The starting design is a 112-residue nanobody (VHH) set against an SMI1/KNR4 family protein from Flavobacterium alkalisoli, possibly a single domain of it. All structures and binding outcomes described here are computed predictions, not measurements.

Target sequence: MLEDIIDILKKNNIKPEPLFVEEINRFEKSCGVIFPATYKSFLQEMGKGAGHFMLGSDVFHKDIVDLSEGAKELIEENNLPQLPENAYVFWMHQGYQVAWFICNGNPNPDVYFFTEGEGSKDYVIMGTFTDFLDIQLQMSGLK

Starting design: EVQLVESGGGLVQAGGSLRLSCVASGITLSTHLMAWYRQPPGNERDWVATIYKSSTYYADSVKGRFTVSRDNAKNTLYLQMNSLEPEDTATYYCWDIMNDIWGQGTLVTVSS

Co-folded model of the target and the binder:
Amino acid sequence: MLEDIIDILKKNNIKPEPLFVEEINRFEKSCGVIFPATYKSFLQEMGKGAGHFMLGSDVFHKDIVDLSEGAKELIEENNLPQLPENAYVFWMHQGYQVAWFICNGNPNPDVYFFTEGEGSKDYVIMGTFTDFLDIQLQMSGLK
Amino acid sequence: EVQLVESGGGLVQAGGSLRLSCVASGITLSTHLMAWYRQPPGNERDWVATIYKSSTYYADSVKGRFTVSRDNAKNTLYLQMNSLEPEDTATYYCWDIMNDIWGQGTLVTVSS
Repeated sequence: MLEDIIDILKKNNIKPEPLFVEEINRFEKSCGVIFPATYKSFLQEMGKGAGHFMLGSDVFHKDIVDLSEGAKELIEENNLPQLPENAYVFWMHQGYQVAWFICNGNPNPDVYFFTEGEGSKDYVIMGTFTDFLDIQLQMSGLK
Repeated sequence: EVQLVESGGGLVQAGGSLRLSCVASGITLSTHLMAWYRQPPGNERDWVATIYKSSTYYADSVKGRFTVSRDNAKNTLYLQMNSLEPEDTATYYCWDIMNDIWGQGTLVTVSS
């Protein structure tokens, strides 16, 4: 599911740090959603970290347990619609950018994205979850 | 140093078509996450379309009528707008999401 992304990490001598399946299952239960298959694969391969890949973002397990509160504040401050109950915030960057997907059975869901700035007062769809990871590889200088 | 310049806006009758261009400099457009947004008079900017590699996404209000594409040789993003309606009247912007760079916009007016 993430073979191309893992190959790029290996080519850059990055050793991904996985979550165990039992940890993923407990985490999924605590979030009250069913994670998409690609997101479970992300957690399994690099859920604890991946060197400088996505450095500066809150996306790895220890950082994401608090994301829902930060995302809610950002959304309210910018007068954005409330996220639906089956939305899962998987990524934030320094309190001004947020990404989420809908947990609806799609194994590789579309990613919704918002950033503060003079640009958008609405969310954008920026690709699938695997497209998001590919974009992050470029932004991390790995690709 | 990165610049996006939109063009191709104008006055068009309802039911008509128009093609917008966004010429990029300082970046290679084909490797970037790009979007079209529009700002109706007196309103906020609304998302229209997104393109990354071979993937395209559209707002429900334009799906089936608008097509985003690019010409890598000309480093240019396009928005083909068909079956235009008065509600499509807006200033249209291209956005390089990764760099957070907007163009100046091009005005489209659709008359009934």

Residues are numbered sequentially along each chain, not by an antibody scheme. The nanobody covers a target strand running from Val124 to Gly127 and a neighboring helix running from Asp131 to Met139. Its CDR2 spans both, while Leu33 of CDR1 lies against the target's Met126 and Ile135. CDR3 reaches the helix and the target's Phe113 and Thr115. The framework also takes part, with Tyr37 and Trp47 meeting the target's Val124.

## Round 1: positions 50 and 98

Threonine 50 changes to phenylalanine, and methionine 98 to phenylalanine. In CDR2, Thr50 rests on the target's Ile125 and hydrogen bonds to its backbone; in CDR3, Met98 contacts the target's Ile135, Gln138 and Met139.

The pair is predicted to weaken binding and is dropped. The variant cannot be placed reliably. Losing the threonine hydroxyl or crowding either site with a rigid ring could be responsible.

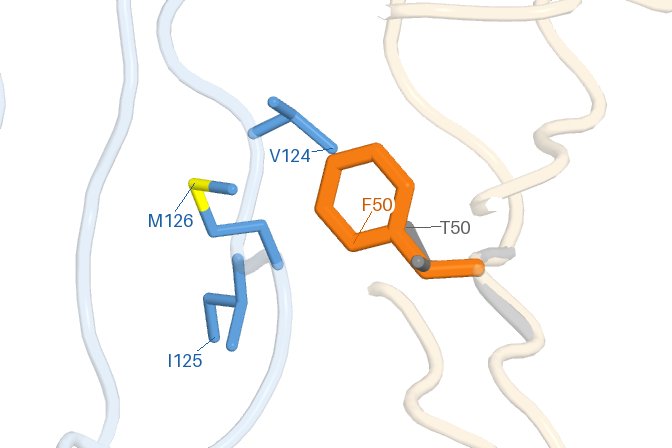
Threonine 50 to phenylalanine, overlaid on the earlier pose near Val124, Ile125 and Met126, with the old side chain gray, the new one orange and target residues blue. These views use one predicted model apiece and draw its polar contacts as dashes; the description keeps to bonds found in a majority of the models.

## Round 2: position 99

Asparagine 99, a CDR3 residue with no steady target contact, changes to lysine.

The calculation favors this change, and it enters the parent sequence. Lys99 forms no steady contact either, so direct interactions do not explain the gain. Added positive charge may suit this acidic target.

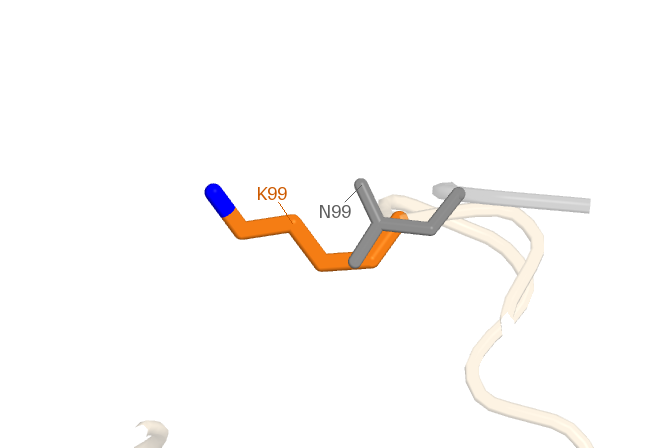
Asparagine 99 to lysine, with no target residue close enough to be drawn.

## Round 3: position 52

Tyrosine 52 changes to glycine. This CDR2 tyrosine lies along the target helix, touching Asp131 and Ile135 and hydrogen bonding to Asp134 and Gln138.

The predicted effect is strongly negative, so the parent sequence stands. No dependable pose emerges. Glycine removes both ring and hydroxyl, probably leaving a gap against the helix and a looser loop.

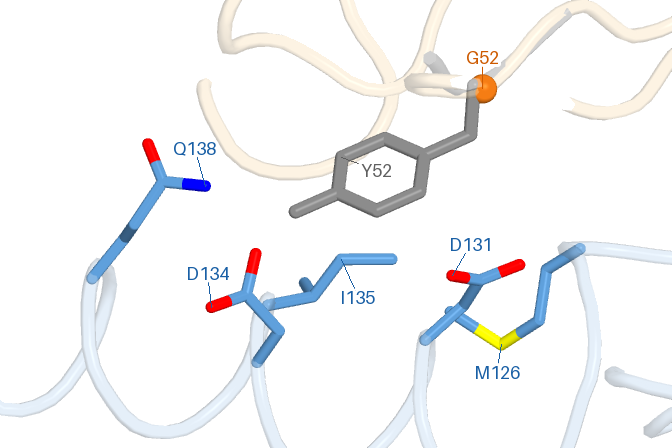
Tyrosine 52 to glycine, overlaid on the earlier pose near target Asp131, Asp134, Ile135 and Gln138.

## Round 4: position 52

Tyrosine 52 changes to lysine, at the same site beside the target's Asp131, Asp134, Ile135 and Gln138.

This variant is a far poorer predicted binder and is set aside. Its placement is uncertain. Although lysine could pair with either aspartate, a flexible charged chain seems a poor substitute for a flat ring over Ile135.

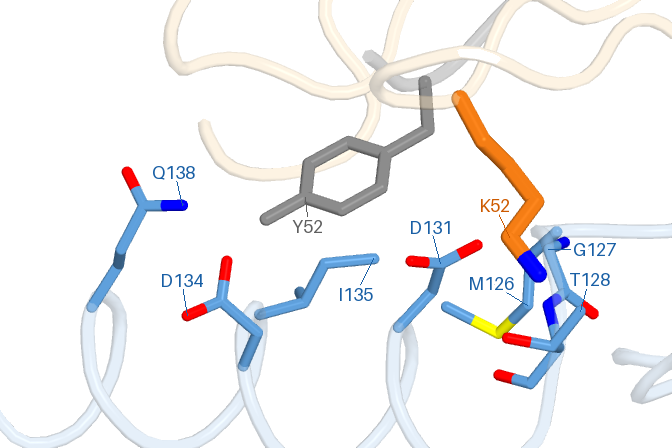
Tyrosine 52 to lysine, overlaid on the earlier pose near target Asp131, Asp134, Ile135 and Gln138.

## Round 5: positions 50 and 97

Threonine 50 changes to valine, and isoleucine 97 to leucine. Thr50 hydrogen bonds to the backbone of the target's Ile125, while Ile97 in CDR3 only grazes the target's Phe113.

Together they are expected to hurt greatly, and neither is kept. The binding geometry is unresolved. Valine has threonine's shape without its hydroxyl, which points to the lost hydrogen bond, as in round 1. Neither round tests position 50 alone, however.

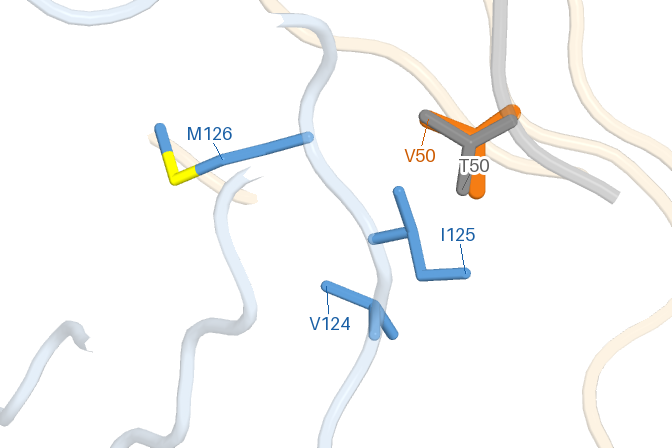
Threonine 50 to valine, with target Val124, Ile125 and Met126.

## Round 6: position 31

Threonine 31 in CDR1 changes to histidine. The threonine's backbone forms a hydrogen bond with Gln138 on the target helix.

The calculation strongly disfavors the change, which is discarded. No trustworthy pose results. Histidine retains the same backbone groups, so the contact alone does not explain the loss; its larger ring may crowd the helix or reshape the loop.

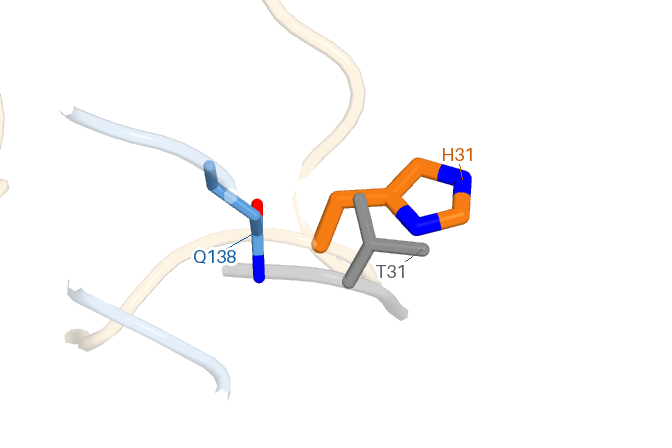
Threonine 31 to histidine, with target Gln138.

## Round 7: position 52

Tyrosine 52 changes to leucine. The tyrosine still touches the target's Asp131 and Ile135 and hydrogen bonds to Asp134 and Gln138.

Predicted binding is much weaker, and tyrosine stays. The model cannot settle on a pose. Leucine is shorter and cannot hydrogen bond through its side chain, suggesting that hydrophobic bulk alone is insufficient here.

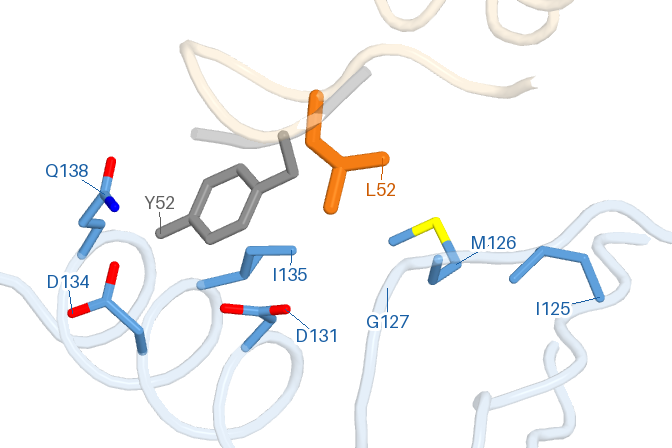
Tyrosine 52 to leucine, with target Asp131, Asp134, Ile135 and Gln138.

## Round 8: positions 32 and 57

Histidine 32 changes to arginine, and tyrosine 57 to arginine. His32 in CDR1 has no steady target contact. Tyr57 in CDR2 lies against the target's Asp110, Ile125 and Gly127 and hydrogen bonds to Asp110.

The pair is predicted to strengthen binding, and both join the parent sequence. Arg57 keeps the same neighbors and forms a salt bridge with Asp110, while Arg32 makes no steady contact. Elsewhere, the binder's Thr50 gains contact with Met126 and its Met98 leaves Gln138. The salt bridge is a plausible source of the gain, but the two changes are not separated.

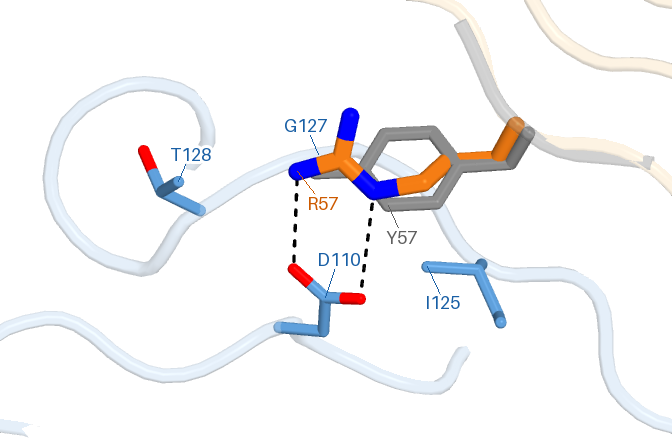
Tyrosine 57 to arginine, with target Asp110, Ile125, Gly127 and Thr128.

## Round 9: positions 33 and 52

Leucine 33 changes to phenylalanine, and tyrosine 52 to phenylalanine. Leu33 meets the target's Met126 and Ile135. Tyr52 touches the target's Asp131, Asp134 and Ile135 and hydrogen bonds to Asp134 and Gln138.

The predicted effect is large and negative, so neither carries forward. The variant has no reliable placement. A ring at 33 may overfill the space between strand and helix, and phenylalanine at 52 lacks the hydrogen-bonding hydroxyl; either could account for the result.

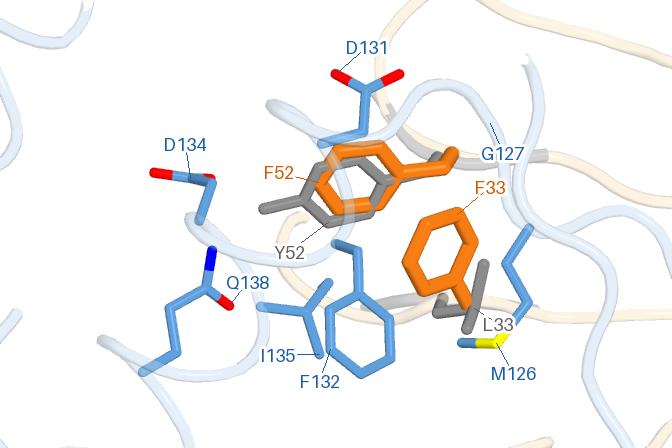
Leucine 33 and tyrosine 52 to phenylalanine, with target Met126, Asp131, Asp134, Ile135 and Gln138.

## Round 10: position 55

Serine 55 in CDR2 changes to arginine. The serine makes only glancing contact with the target's Gly127 and Asp131.

This change is expected to hurt and is not retained. Arg55 does lie against Asp131 and form a salt bridge with it, so the new contacts do not explain the decline. Accommodating a long side chain here may cost more than the charge pair returns.

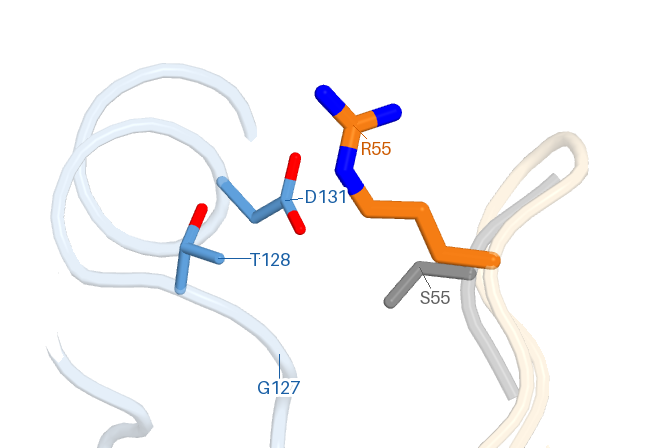
Serine 55 to arginine, with target Gly127, Thr128 and Asp131.

## Round 11: position 52

Tyrosine 52 changes to leucine, now in the parent sequence carrying Arg32 and Arg57. The tyrosine contacts the target's Asp131, Asp134 and Ile135 and hydrogen bonds to Asp134 and Gln138.

Again the variant is a much poorer predicted binder and is dropped. Its pose remains undetermined. The added arginines apparently cannot compensate for losing the ring and hydroxyl.

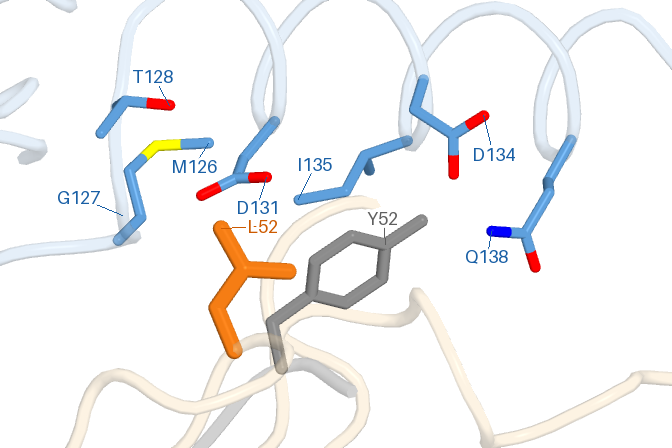
Tyrosine 52 to leucine, with target Met126, Asp131, Asp134, Ile135 and Gln138.

## Round 12: position 57

Arginine 57 changes to isoleucine. The arginine extends over the target's Ile125 and Gly127 to its salt bridge with Asp110.

The change is predicted to weaken binding sharply, and arginine remains. No credible pose is found. Unlike tyrosine and arginine, isoleucine is short and cannot donate a side-chain hydrogen bond to Asp110, which may explain the loss.

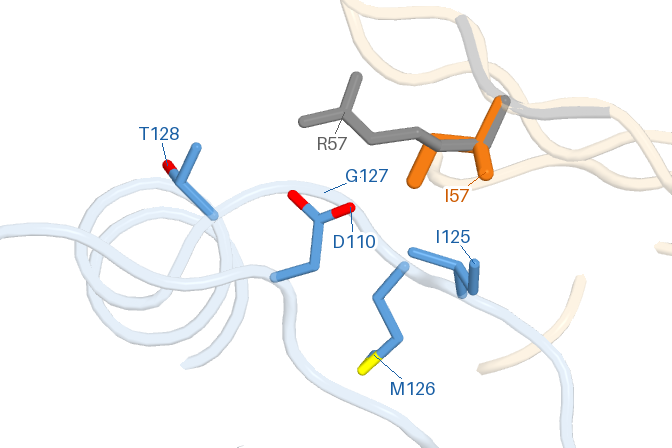
Arginine 57 to isoleucine, overlaid on the earlier pose near target Asp110, Ile125 and Gly127.

## Round 13: position 33

Leucine 33 changes to valine. The leucine sits against Met126 of the target strand and Ile135 of the target helix.

The calculation strongly favors this change, and it passes into the parent sequence. Val33 keeps both contacts. The binder's Met98 now reaches Met126, while its Tyr52 loses the hydrogen bond to Gln138, which thus appears dispensable. The smaller side chain probably lets the hydrophobic surfaces fit more closely.

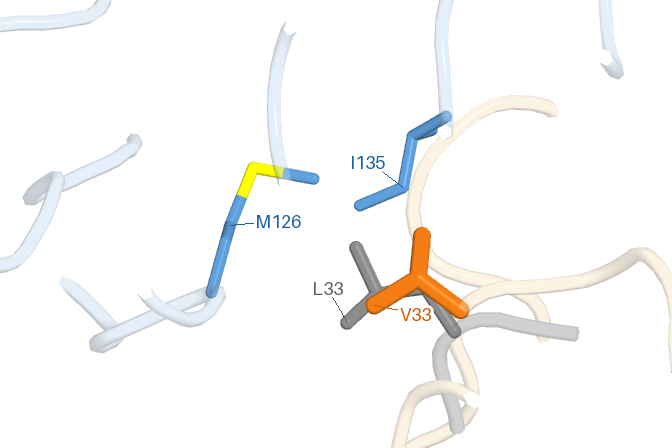
Leucine 33 to valine, with target Met126 and Ile135.

## Round 14: position 57

Arginine 57 changes to glutamate. The arginine touches the target's Ile125 and Gly127 and pairs with Asp110.

The change is expected to hurt severely and is discarded. The variant cannot be positioned with confidence. Glutamate would place negative charge beside Asp110, probably turning attraction into repulsion.

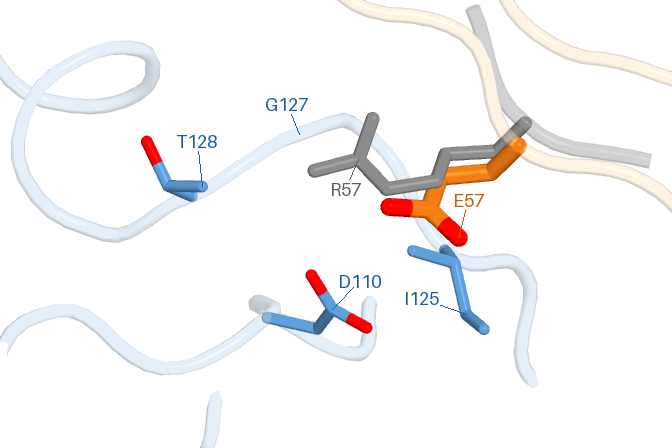
Arginine 57 to glutamate, with target Asp110, Ile125, Gly127 and Thr128.

## Round 15: position 55

Serine 55 changes to histidine. In the current parent sequence, the serine hydrogen bonds to the target's Asp131.

The predicted effect is strongly negative, and serine is kept. No reliable pose is obtained. Together with round 10, this suggests that the site suits a small polar residue better than a bulky one.

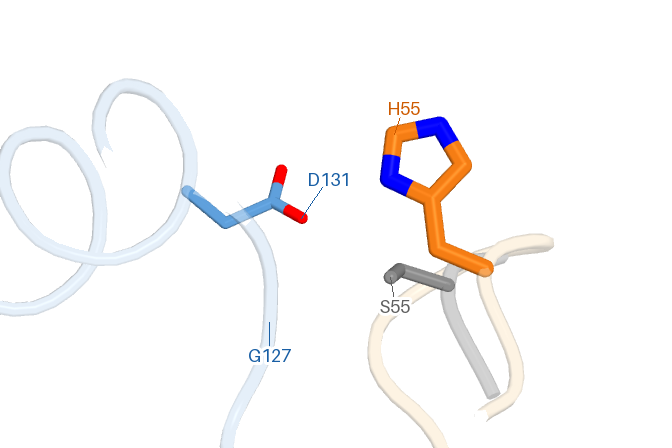
Serine 55 to histidine, with target Gly127 and Asp131.

## The resulting design

The best design comes from round 13 and carries Arg32, Val33, Arg57 and Lys99. It is a far better predicted binder than the start, with a confidently modelled interface in which Lys99 now touches the target's Met139.

Final sequence: EVQLVESGGGLVQAGGSLRLSCVASGITLSTRVMAWYRQPPGNERDWVATIYKSSTRYADSVKGRFTVSRDNAKNTLYLQMNSLEPEDTATYYCWDIMKDIWGQGTLVTVSS

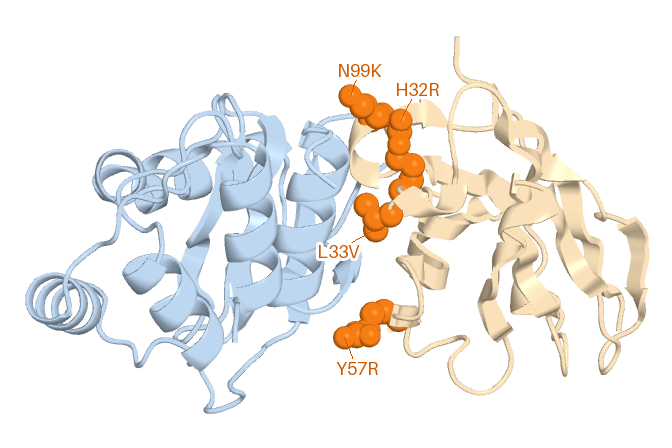
The whole final complex, with the target pale blue, the binder pale orange and side chains that differ from the start as orange spheres.

Against this target, the predictions favor a closely fitted hydrophobic center bordered by polar partners for the aspartates. At the center, a small branched residue at binder position 33 meets Met126 and Ile135, while the binder's Met98 contacts Trp91, Phe113, Met126 and Met139. The binder's Tyr37, Trp47, Trp95 and Ile97 extend this surface, though none is tested alone.

In CDR2, the predictions favor tyrosine at 52 to cover Ile135 and hydrogen bond to Asp134, a long hydrogen-bond donor such as arginine at 57 for Asp110, and serine at 55 for Asp131. Threonine at 50 appears worth keeping for its bond to the Ile125 backbone, on evidence from paired changes only, and the untested Lys53 pairs with Asp134.

The calculations disfavor replacing Tyr52, adding bulk at 31 or 55, and placing isoleucine or glutamate at 57. Phenylalanine at 33, 50 or 98 is suspect but never isolated. Positive charge is expected to help only selectively: it accompanies predicted gains at 32, 57 and 99, but losses at 52 and 55.